# Shaping an antibody to a helical site on deoxyribose-phosphate aldolase

This site on a bacterial deoxyribose-phosphate aldolase poses a problem of mixed chemistry. Two helices and a loop place hydrophobic side chains among acids and lysines, and a binder must compensate for the water it strips from any charged group it covers.

Target sequence, possibly only part of the enzyme: MKGPKKAIELTWEEQARYIDQSVLKPEFSDEEIIKYIQEGVDFKCKTVCINPSSLDIAVKMTEGTETGICVVCDFPFGKSSTVSKVAQGELICKSGKVDELDVVSNYGWIRSKKWL

Starting antibody Fv: VH: QVQLTESGPGLVAPSQSLSITCTVSGFSLTRFSVHWVRQPPGKGLEWLVVIDKNDNKNYNSALKSRLSISKDNSKSQVFLKMNSLQTDDTAMYYCARATLMDYWGQGTTLTVSS VL: DIELTQSPATLSVTPGDSVSLSCRASQSVDGYLHWYQQKSHESPRLLIKYAILRASGIPSRFSGSGSGTDFTLSINSVETEDFGMYFCQQGLNNIWTFGGGTKLEIK

Modelled complex:
């Protein structure tokens, strides 16, 4: 794939290939999750980005398409212990069906390291 | 452009085995699962088996002991075998693409008769 | 295995009527419920996926609703081409089952 063009030079389809479709709001119903995954597929987004509990339906809905699956880990707060983050990440990736894993960082630990 | 075509023997005697082939075009077996589904005359649809893109298989539990499925990705073919045929195995046999069965073949009729 | 019970078995209507077809699952299938149409001497055709989404090319007079165990296919203003069999199908846990079907026929 060529390097990025400026946004003005891209078609909407070319722009979608740089975009993840986020399906992450905790209040989304099953119907909303299905709707937004389908929207990401229809627009040929790079990925649909989902919580681990949506992995099964995302795998089914993206079958044969150009759109991949991004799963978040420890979203949104990033405050789980390291052992818990690793366990969650390992379980997510065990399926072998995930294209991207997005692990949320602990902002408090990052800020603390600035003083070291 | 997506097409599935079933081919089989048409008529088979009881206790014999069925072999039918699904030939696909317009898509790759490395990207899509394929199902087999049958329909006895005048009756409903019965799911038989699926093979996914990675060769994983799931079977209708009532028929599992008699069914096998395989594929040849390079020939774009999926193969169904069913052993110990009985007259109530008489049906139209379809192959269908994807988890959702979004495209179906025309079907091939199997008659099991003495 | 999950059983799907479709009702009524037969529905007789005049073109232009609006109808609802019912599918009930023996246990929750979440949103993994799909609807197929089969006209005489034809292969099944996917109509509704995941309870609520129309498949590609399906007219807007078809709609789906429901979740869990109770699902409905609605046809607003039935056309002559809509007569035939309708099947629900579930694919939860990568095992598939079909309902017994509802025949939509001309009154």
């Amino acid at each position: 794939m060529k390097g990025p063009k400026k946004a003005i030079e891209l078609t909407w389809e070319e722009q979608a290939r740089y975009i993840d479709q986020s399906v992450l709001k905790p209040e989304f119903s099953d119907e909303e999750i299905i709707k937004y995954i389908q929207e990401g597929v229809d627009f040929k987004c790079k990925t649909v980005c989902i919580n681990p509990s949506s992995l099964d339906i995302a795998v089914k809905m993206t079958e044969g398409t150009e759109t991949g699956i991004c799963v978040v880990c420890d979203f949104p707060f990033g405050k789980s212990s390291t052992v818990s983050k690793v366990a969650q990440g390992e379980l997510i990736c065990k399926s072998g069906k995930v294209d991207e894993l997005d692990v949320v960082s602990n902002y408090g630990w990052i800020r603390s390291k600035k003083w070291l | 452009q997506v097409q599935l075509t079933e081919s089989g023997p048409g008529l088979v005697a009881p206790s014999q085995s069925l072999s039918i082939t699904c030939t696909v075009s317009g898509f790759s077996l490395t990207r899509f699962s394929v199902h087999w589904v049958r329909q006895p005359p005048g009756k409903g649809l019965e799911w038989l088996v699926v093979i996914d893109k990675n060769d994983n298989k799931n079977y209708n539990s009532a028929l599992k002991s008699r069914l096998s499925i395989s594929k040849d990705n390079s020939k774009s073919q999926v193969f169904l075998k069913m052993n110990s045929l009985q007259t109530d195995d008489t049906a139209m046999y379809y192959c269908a693409r994807a988890t959702l069965m979004d495209y179906w073949g025309q079907g091939t009729t199997l008659t099991v008769s003495s | 295995d999950i059983e799907l019970t479709q009702s009524p078995a037969t529905l007789s209507v005049t073109p232009g009527d609006s109808v609802s077809l019912s599918c009930r699952a023996s246990q929750s299938v979440d949103g993994y419920l799909h609807w197929y149409q089969q006209k005489s001497h034809e292969s099944p055709r996917l109509l509704i996926k995941y309870a609520i989404l129309r498949a590609s090319g399906i007219p807007s007079r078809f709609s789906g609703s429901g979740s869990g165990t109770d699902f409905t296919l609605s046809i607003n203003s039935v056309e002559t081409e809509d007569f035939g069999m309708y099947f629900c199908q579930q694919g939860l846990n990568n095992i598939w089952t079909f309902g017994g079907g509802t025949k939509l026929e001309i009154k």

The structures and all effects on binding come from computation, not measurement. Numbering is sequential along each chain. Each trial modifies the working design, the highest-ranked sequence so far.

## Trial 1: heavy-chain Phe32Leu and Ala98Val

Problem: What happens with Phe32Leu in CDR-H1 and Ala98Val in CDR-H3?

Solution: The pair ranks lower and is dropped. In the starting design, heavy-chain Phe32 rests against target Glu63 and Gly64, while heavy-chain Ala98 grazes that glutamate. Losing the flat ring or adding a branched side chain may spoil this fit, but the variant yields no reliable pose to inspect.

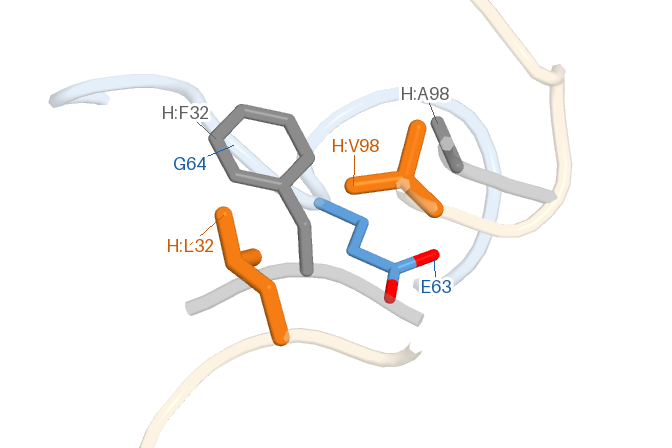
Heavy-chain Phe32Leu and Ala98Val near target Glu63 and Gly64, with old side chains gray, new ones orange and target residues blue. Only one of the repeated predictions is pictured each time, with dashes for its possible hydrogen bonds; the text counts only contacts that most of the models share.

## Trial 2: light-chain Tyr32Ser and Tyr50Arg

Problem: How do Tyr32Ser in CDR-L1 and Tyr50Arg in CDR-L2 fare?

Solution: They are predicted to be strongly deleterious and are discarded. Light-chain Tyr32 hydrogen-bonds to target Asp56 and the Ile57 backbone, and light-chain Tyr50 covers target Ile34, Ile57 and Met61. The variant cannot be placed confidently, but serine probably lacks reach, and charged arginine seems ill suited to a hydrophobic patch.

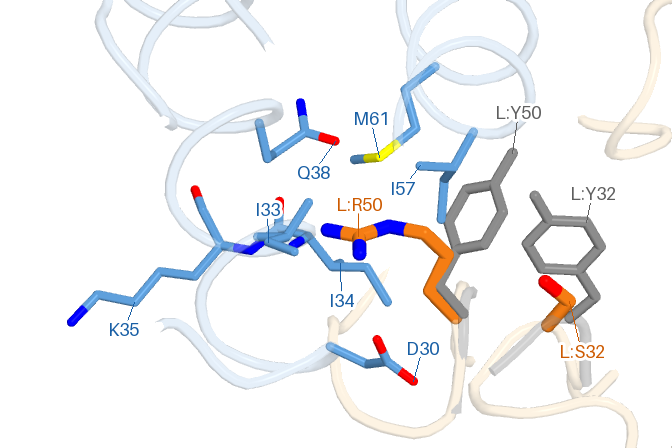
Light-chain Tyr32Ser and Tyr50Arg, overlaid on the earlier pose, with target residues including Ile34, Ile57 and Met61.

## Trial 3: light-chain Gly31Met

Problem: What does Gly31Met do in CDR-L1?

Solution: The modelled interface improves, and the change joins the working design. Glycine makes no lasting contact, whereas methionine reaches target Asp30 and Ile34. Light-chain Tyr32 stops packing against target Asp56, but the added nonpolar contact appears to outweigh that loss.

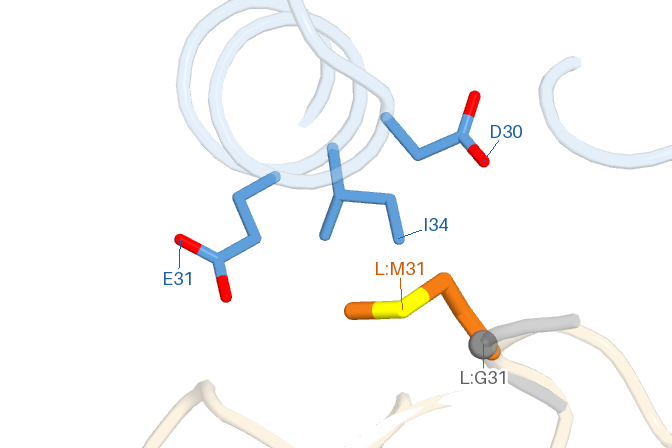
Light-chain Gly31Met with target Asp30, Glu31 and Ile34.

## Trial 4: light-chain Ile52Pro and Leu53Asp

Problem: What follows from Ile52Pro and Leu53Asp, both in CDR-L2?

Solution: The variant ranks far lower and is set aside. The original pair lies against target Glu31, Ile34, Lys35 and Gln38. Proline holds no steady contact, and aspartate forms a salt bridge with target Lys60 in a shifted pose. Heavy-chain Arg31 and Phe32 and light-chain Met31 also lose contacts, suggesting that the new charge pair cannot repay the wider disruption.

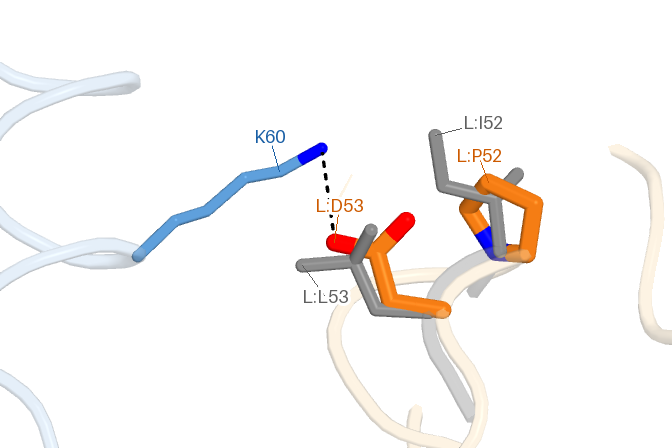
Light-chain Ile52Pro and Leu53Asp with target Lys60, the earlier binder overlaid on the new pose.

## Trial 5: light-chain Tyr32Thr and Lys49Val

Problem: How does the design respond to Tyr32Thr in CDR-L1 and Lys49Val in the light-chain framework?

Solution: The predicted effect is strongly negative, so neither is kept. The tyrosine hydrogen-bonds to target Asp56 and the Ile57 backbone, and the lysine to target Gln38. The shorter replacements probably cannot span those distances, though no dependable pose confirms it.

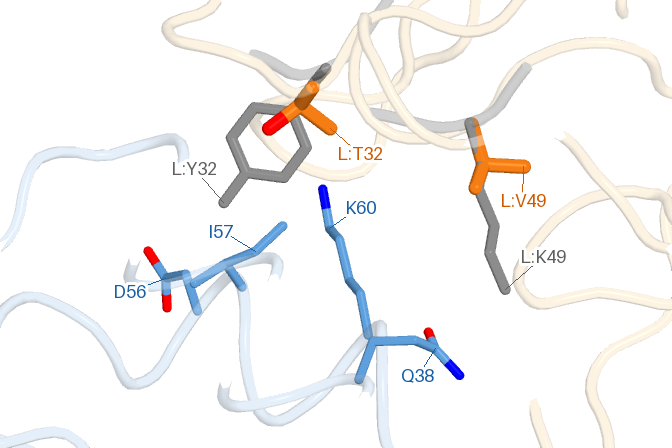
Light-chain Tyr32Thr and Lys49Val with target Gln38, Asp56, Ile57 and Lys60.

## Trial 6: heavy-chain Ala98Ser and Thr99Asn

Problem: What is the effect of Ala98Ser and Thr99Asn in CDR-H3?

Solution: The calculation favors the pair, and both are carried forward. Asparagine retains threonine's backbone and side-chain hydrogen bonds to target Glu63, while also packing against target Lys60 and bonding to its backbone. Serine, like alanine, only brushes the glutamate. The longer amide is the likelier contributor, but this trial does not isolate it.

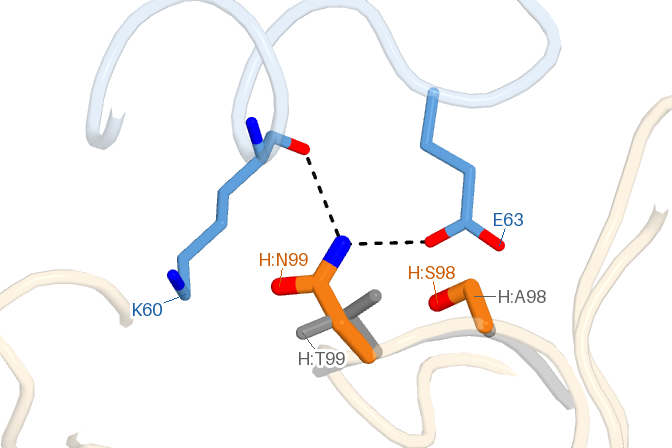
Heavy-chain Ala98Ser and Thr99Asn with target Lys60 and Glu63.

## Trial 7: heavy-chain Asn99Asp and light-chain Leu53Gln

Problem: Where do Asn99Asp in CDR-H3 and Leu53Gln in CDR-L2 leave the design?

Solution: It ranks far lower, and both are dropped. Aspartate would replace a hydrogen-bond donor with a negative charge beside target Glu63. Glutamine would put a polar group where leucine meets target Ile34 and Gln38. Without a trustworthy pose, either explanation remains possible.

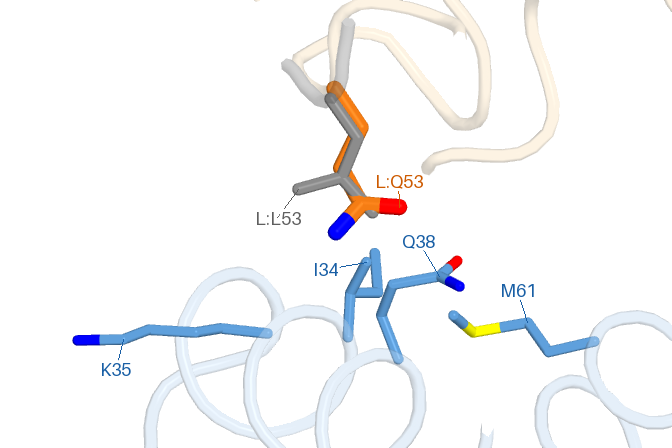
Light-chain Leu53Gln with target Ile34, Lys35, Gln38 and Met61.

## Trial 8: light-chain Tyr32Gln

Problem: What does Tyr32Gln do on its own in CDR-L1?

Solution: It is predicted to be neutral, and tyrosine stays. Glutamine still bonds to target Asp56 and lies against Ile57 and Lys60, trading the bond to the Ile57 backbone for one to Lys60. The backbone of light-chain Gly91 also bonds to that lysine, and light-chain Ile52 reaches target Ile34. A long polar side chain can apparently stand in for the ring.

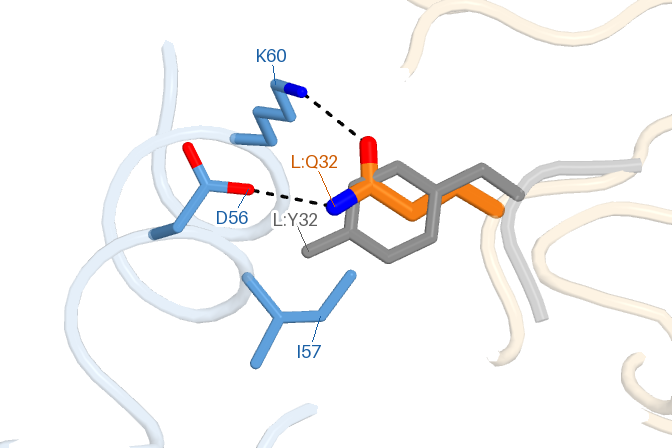
Light-chain Tyr32Gln with target Asp56, Ile57 and Lys60.

## Trial 9: light-chain Tyr50Arg and Leu53Val

Problem: How do Tyr50Arg and Leu53Val perform together in CDR-L2?

Solution: The calculation strongly disfavors them, and the working design stands. The tyrosine and leucine together cover target Ile34, Gln38, Ile57 and Met61. The variant's placement is uncertain, but adding charge and shortening a nonpolar side chain plausibly leave this largely hydrophobic surface poorly matched.

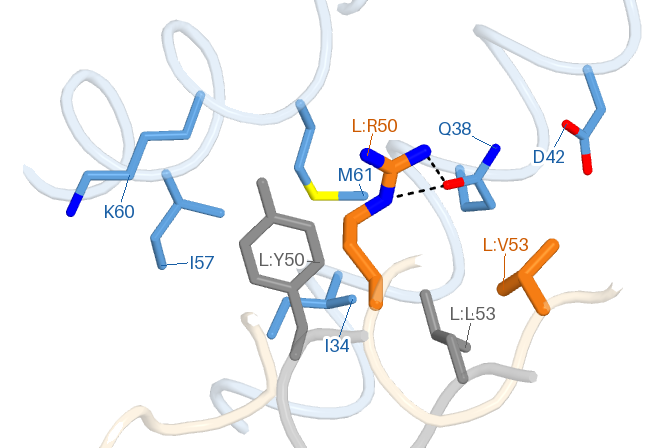
Light-chain Tyr50Arg and Leu53Val with target residues including Ile34, Gln38, Ile57 and Met61.

## Trial 10: heavy-chain Asn99Thr and light-chain Met31Gly

Problem: What happens when Asn99Thr in CDR-H3 and Met31Gly in CDR-L1 restore the starting residues?

Solution: The modelled interface deteriorates sharply, so neither is adopted. Threonine keeps its bonds to target Glu63 but lacks the one to the Lys60 backbone. Glycine gives up methionine's packing against target Asp30, Glu31 and Ile34. Heavy-chain Ser98 remains, and appears unable to sustain the earlier gains alone.

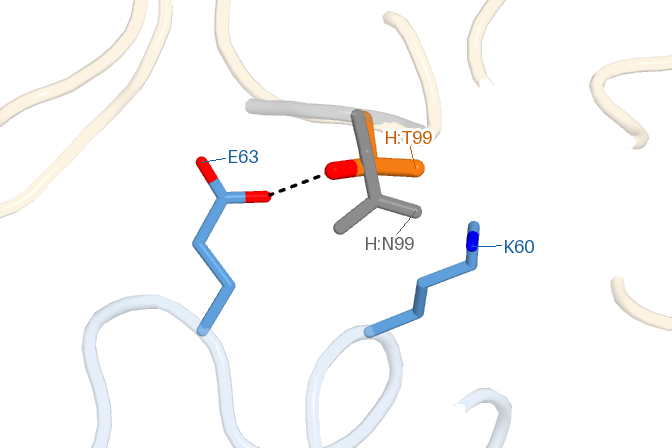
Heavy-chain Asn99Thr with target Lys60 and Glu63.

## Trial 11: heavy-chain Ser33Val and light-chain Asn94Ala

Problem: What comes of Ser33Val in CDR-H1 with Asn94Ala in CDR-L3?

Solution: The pair is predicted to be highly deleterious and is discarded. The serine bonds to target Glu63 through both backbone and hydroxyl, while the asparagine only skims target Lys60. Losing the hydroxyl is the more obvious suspect, although the changes come together and give no reliable pose.

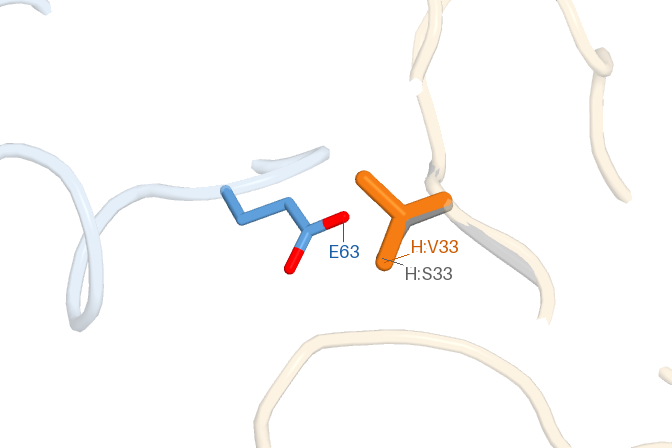
Heavy-chain Ser33Val, overlaid on the earlier pose, with target Glu63.

## Trial 12: light-chain Tyr32Phe and Tyr50Gln

Problem: How does a variant with Tyr32Phe in CDR-L1 and Tyr50Gln in CDR-L2 rank?

Solution: It ranks far lower, and both tyrosines stay. Phenylalanine has no hydroxyl to offer target Asp56, and glutamine brings less nonpolar surface to target Ile34, Ile57 and Met61. The pose is unresolved, so either loss, or both, could be responsible.

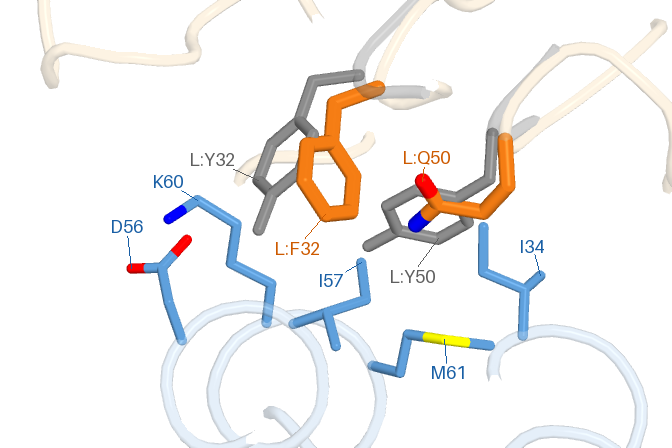
Light-chain Tyr32Phe and Tyr50Gln, overlaid on the earlier pose, with target Ile34, Asp56, Ile57, Lys60 and Met61.

## Trial 13: heavy-chain Asn54Glu and Leu100Thr

Problem: What results from Asn54Glu in CDR-H2 and Leu100Thr in CDR-H3?

Solution: The predicted effect is positive, and both enter the working design. Neither position touches the target consistently, before or after. Light-chain Ile52 gains packing against target Ile34, but that also occurs in the neutral trial 8, so the contacts do not readily explain the gain.

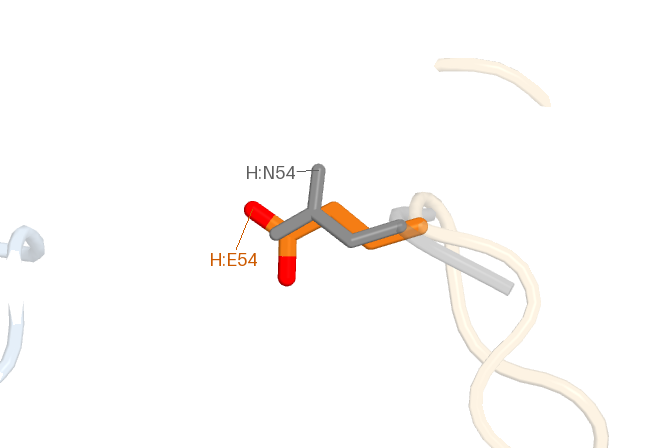
Heavy-chain Asn54Glu, with no target residue close enough to draw.

## Trial 14: heavy-chain Arg31Thr and light-chain Tyr50Leu

Problem: How do Arg31Thr in CDR-H1 and Tyr50Leu in CDR-L2 affect the design?

Solution: They are strongly disfavored by the calculation and are dropped. Threonine preserves the backbone hydrogen bond with target Gly64 but loses arginine's packing there, its bond to the Thr65 backbone and its salt bridge with Glu66. Leucine touches the same hydrophobic residues as tyrosine, though it may cover them less fully.

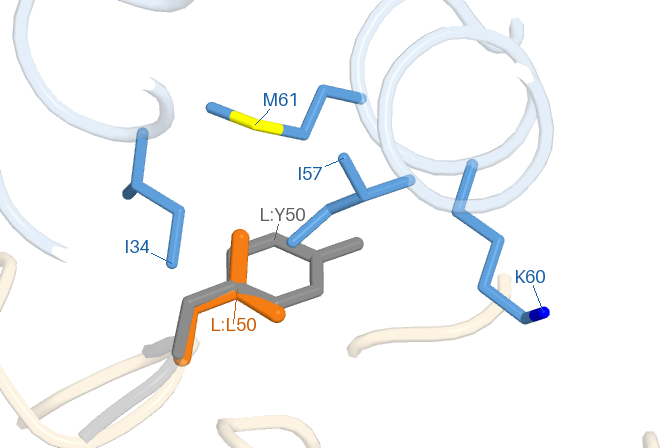
Light-chain Tyr50Leu with target Ile34, Ile57, Lys60 and Met61.

## Trial 15: light-chain Asp30Arg and Leu33Phe

Problem: What do Asp30Arg and Leu33Phe do in CDR-L1?

Solution: The variant ranks about the same and is not adopted. Neither original residue has a steady target contact, nor does the phenylalanine. Arginine forms a salt bridge with target Asp30, and light-chain Asn94 bonds to target Lys60. These polar contacts may only just repay the cost of displacing water.

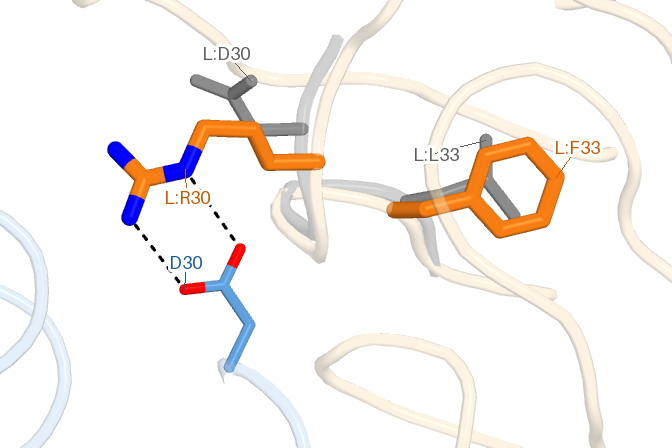
Light-chain Asp30Arg and Leu33Phe with target Asp30.

## Trial 16: heavy-chain Arg31Lys and light-chain Asp30Arg

Problem: What if Arg31Lys in CDR-H1 accompanies Asp30Arg in CDR-L1?

Solution: The predicted effect is neutral, leaving the working design unchanged. Lysine keeps only the backbone bond with target Gly64. Light-chain Arg30 pairs with target Asp30 and Asp56, and light-chain Asn94 again bonds to target Lys60. Gains may offset losses, or the heavy-chain arginine's side chain may matter little, which would implicate light-chain Tyr50Leu in trial 14.

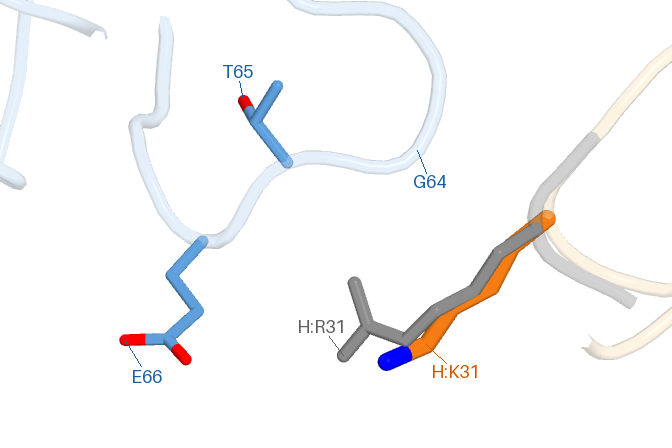
Heavy-chain Arg31Lys with target Gly64, Thr65 and Glu66.

## Trial 17: heavy-chain Ser98His and light-chain Lys49Leu

Problem: How do Ser98His in CDR-H3 and Lys49Leu in the light-chain framework fare?

Solution: They rank far lower and are not kept. Histidine may crowd the spot where serine grazes target Glu63, and leucine cannot reproduce lysine's hydrogen bond to target Gln38. Both are inferences, since the variant has no dependable pose.

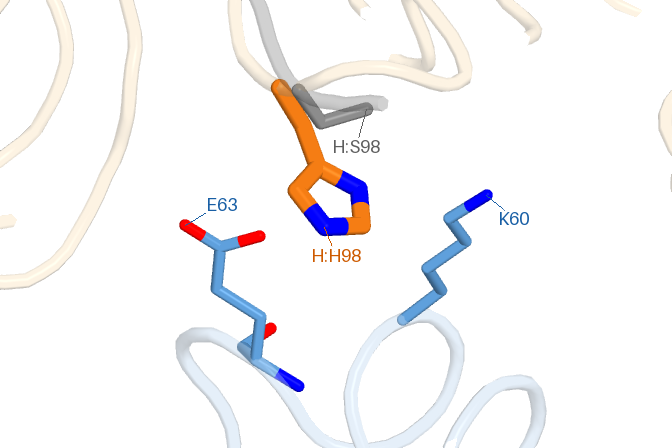
Heavy-chain Ser98His with target Lys60 and Glu63.

## The resulting design

The best design is the one from trial 13: VH: QVQLTESGPGLVAPSQSLSITCTVSGFSLTRFSVHWVRQPPGKGLEWLVVIDKEDNKNYNSALKSRLSISKDNSKSQVFLKMNSLQTDDTAMYYCARSNTMDYWGQGTTLTVSS VL: DIELTQSPATLSVTPGDSVSLSCRASQSVDMYLHWYQQKSHESPRLLIKYAILRASGIPSRFSGSGSGTDFTLSINSVETEDFGMYFCQQGLNNIWTFGGGTKLEIK

It carries light-chain Gly31Met and heavy-chain Asn54Glu, Ala98Ser, Thr99Asn and Leu100Thr. It ranks far higher than the start, and its interface is predicted with moderate confidence.

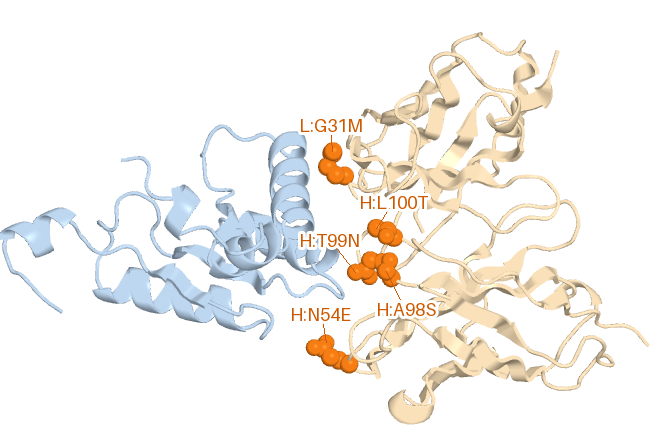
The whole final complex, with the target pale blue, the binder pale orange and side chains that differ from the start as orange spheres.

## What this target wants from a binder

Around target Glu63, the predictions favor neutral hydrogen-bond donors, supplied by heavy-chain Ser33 and Asn99, with heavy-chain Phe32 packed alongside and a small residue at heavy-chain position 98. Heavy-chain Arg31 extends along the target loop to Glu66, though its individual worth is uncertain.

Over target Ile34, Ile57 and Met61, they favor broad nonpolar cover from light-chain Tyr50, Met31, Ile52 and Leu53. Of these, only methionine's benefit is shown in isolation. At the polar rim, they favor reach and hydrogen bonding: tyrosine or glutamine at light-chain position 32 for target Asp56, and light-chain Lys49 for target Gln38.

The predictions argue against charged or polar replacements over the hydrophobic patch, acidic or bulkier residues beside target Glu63, and loss of the hydrogen-bonding groups, although these warnings all rest on paired changes. Extra salt bridges at the edge bring no net predicted gain in the combinations tried.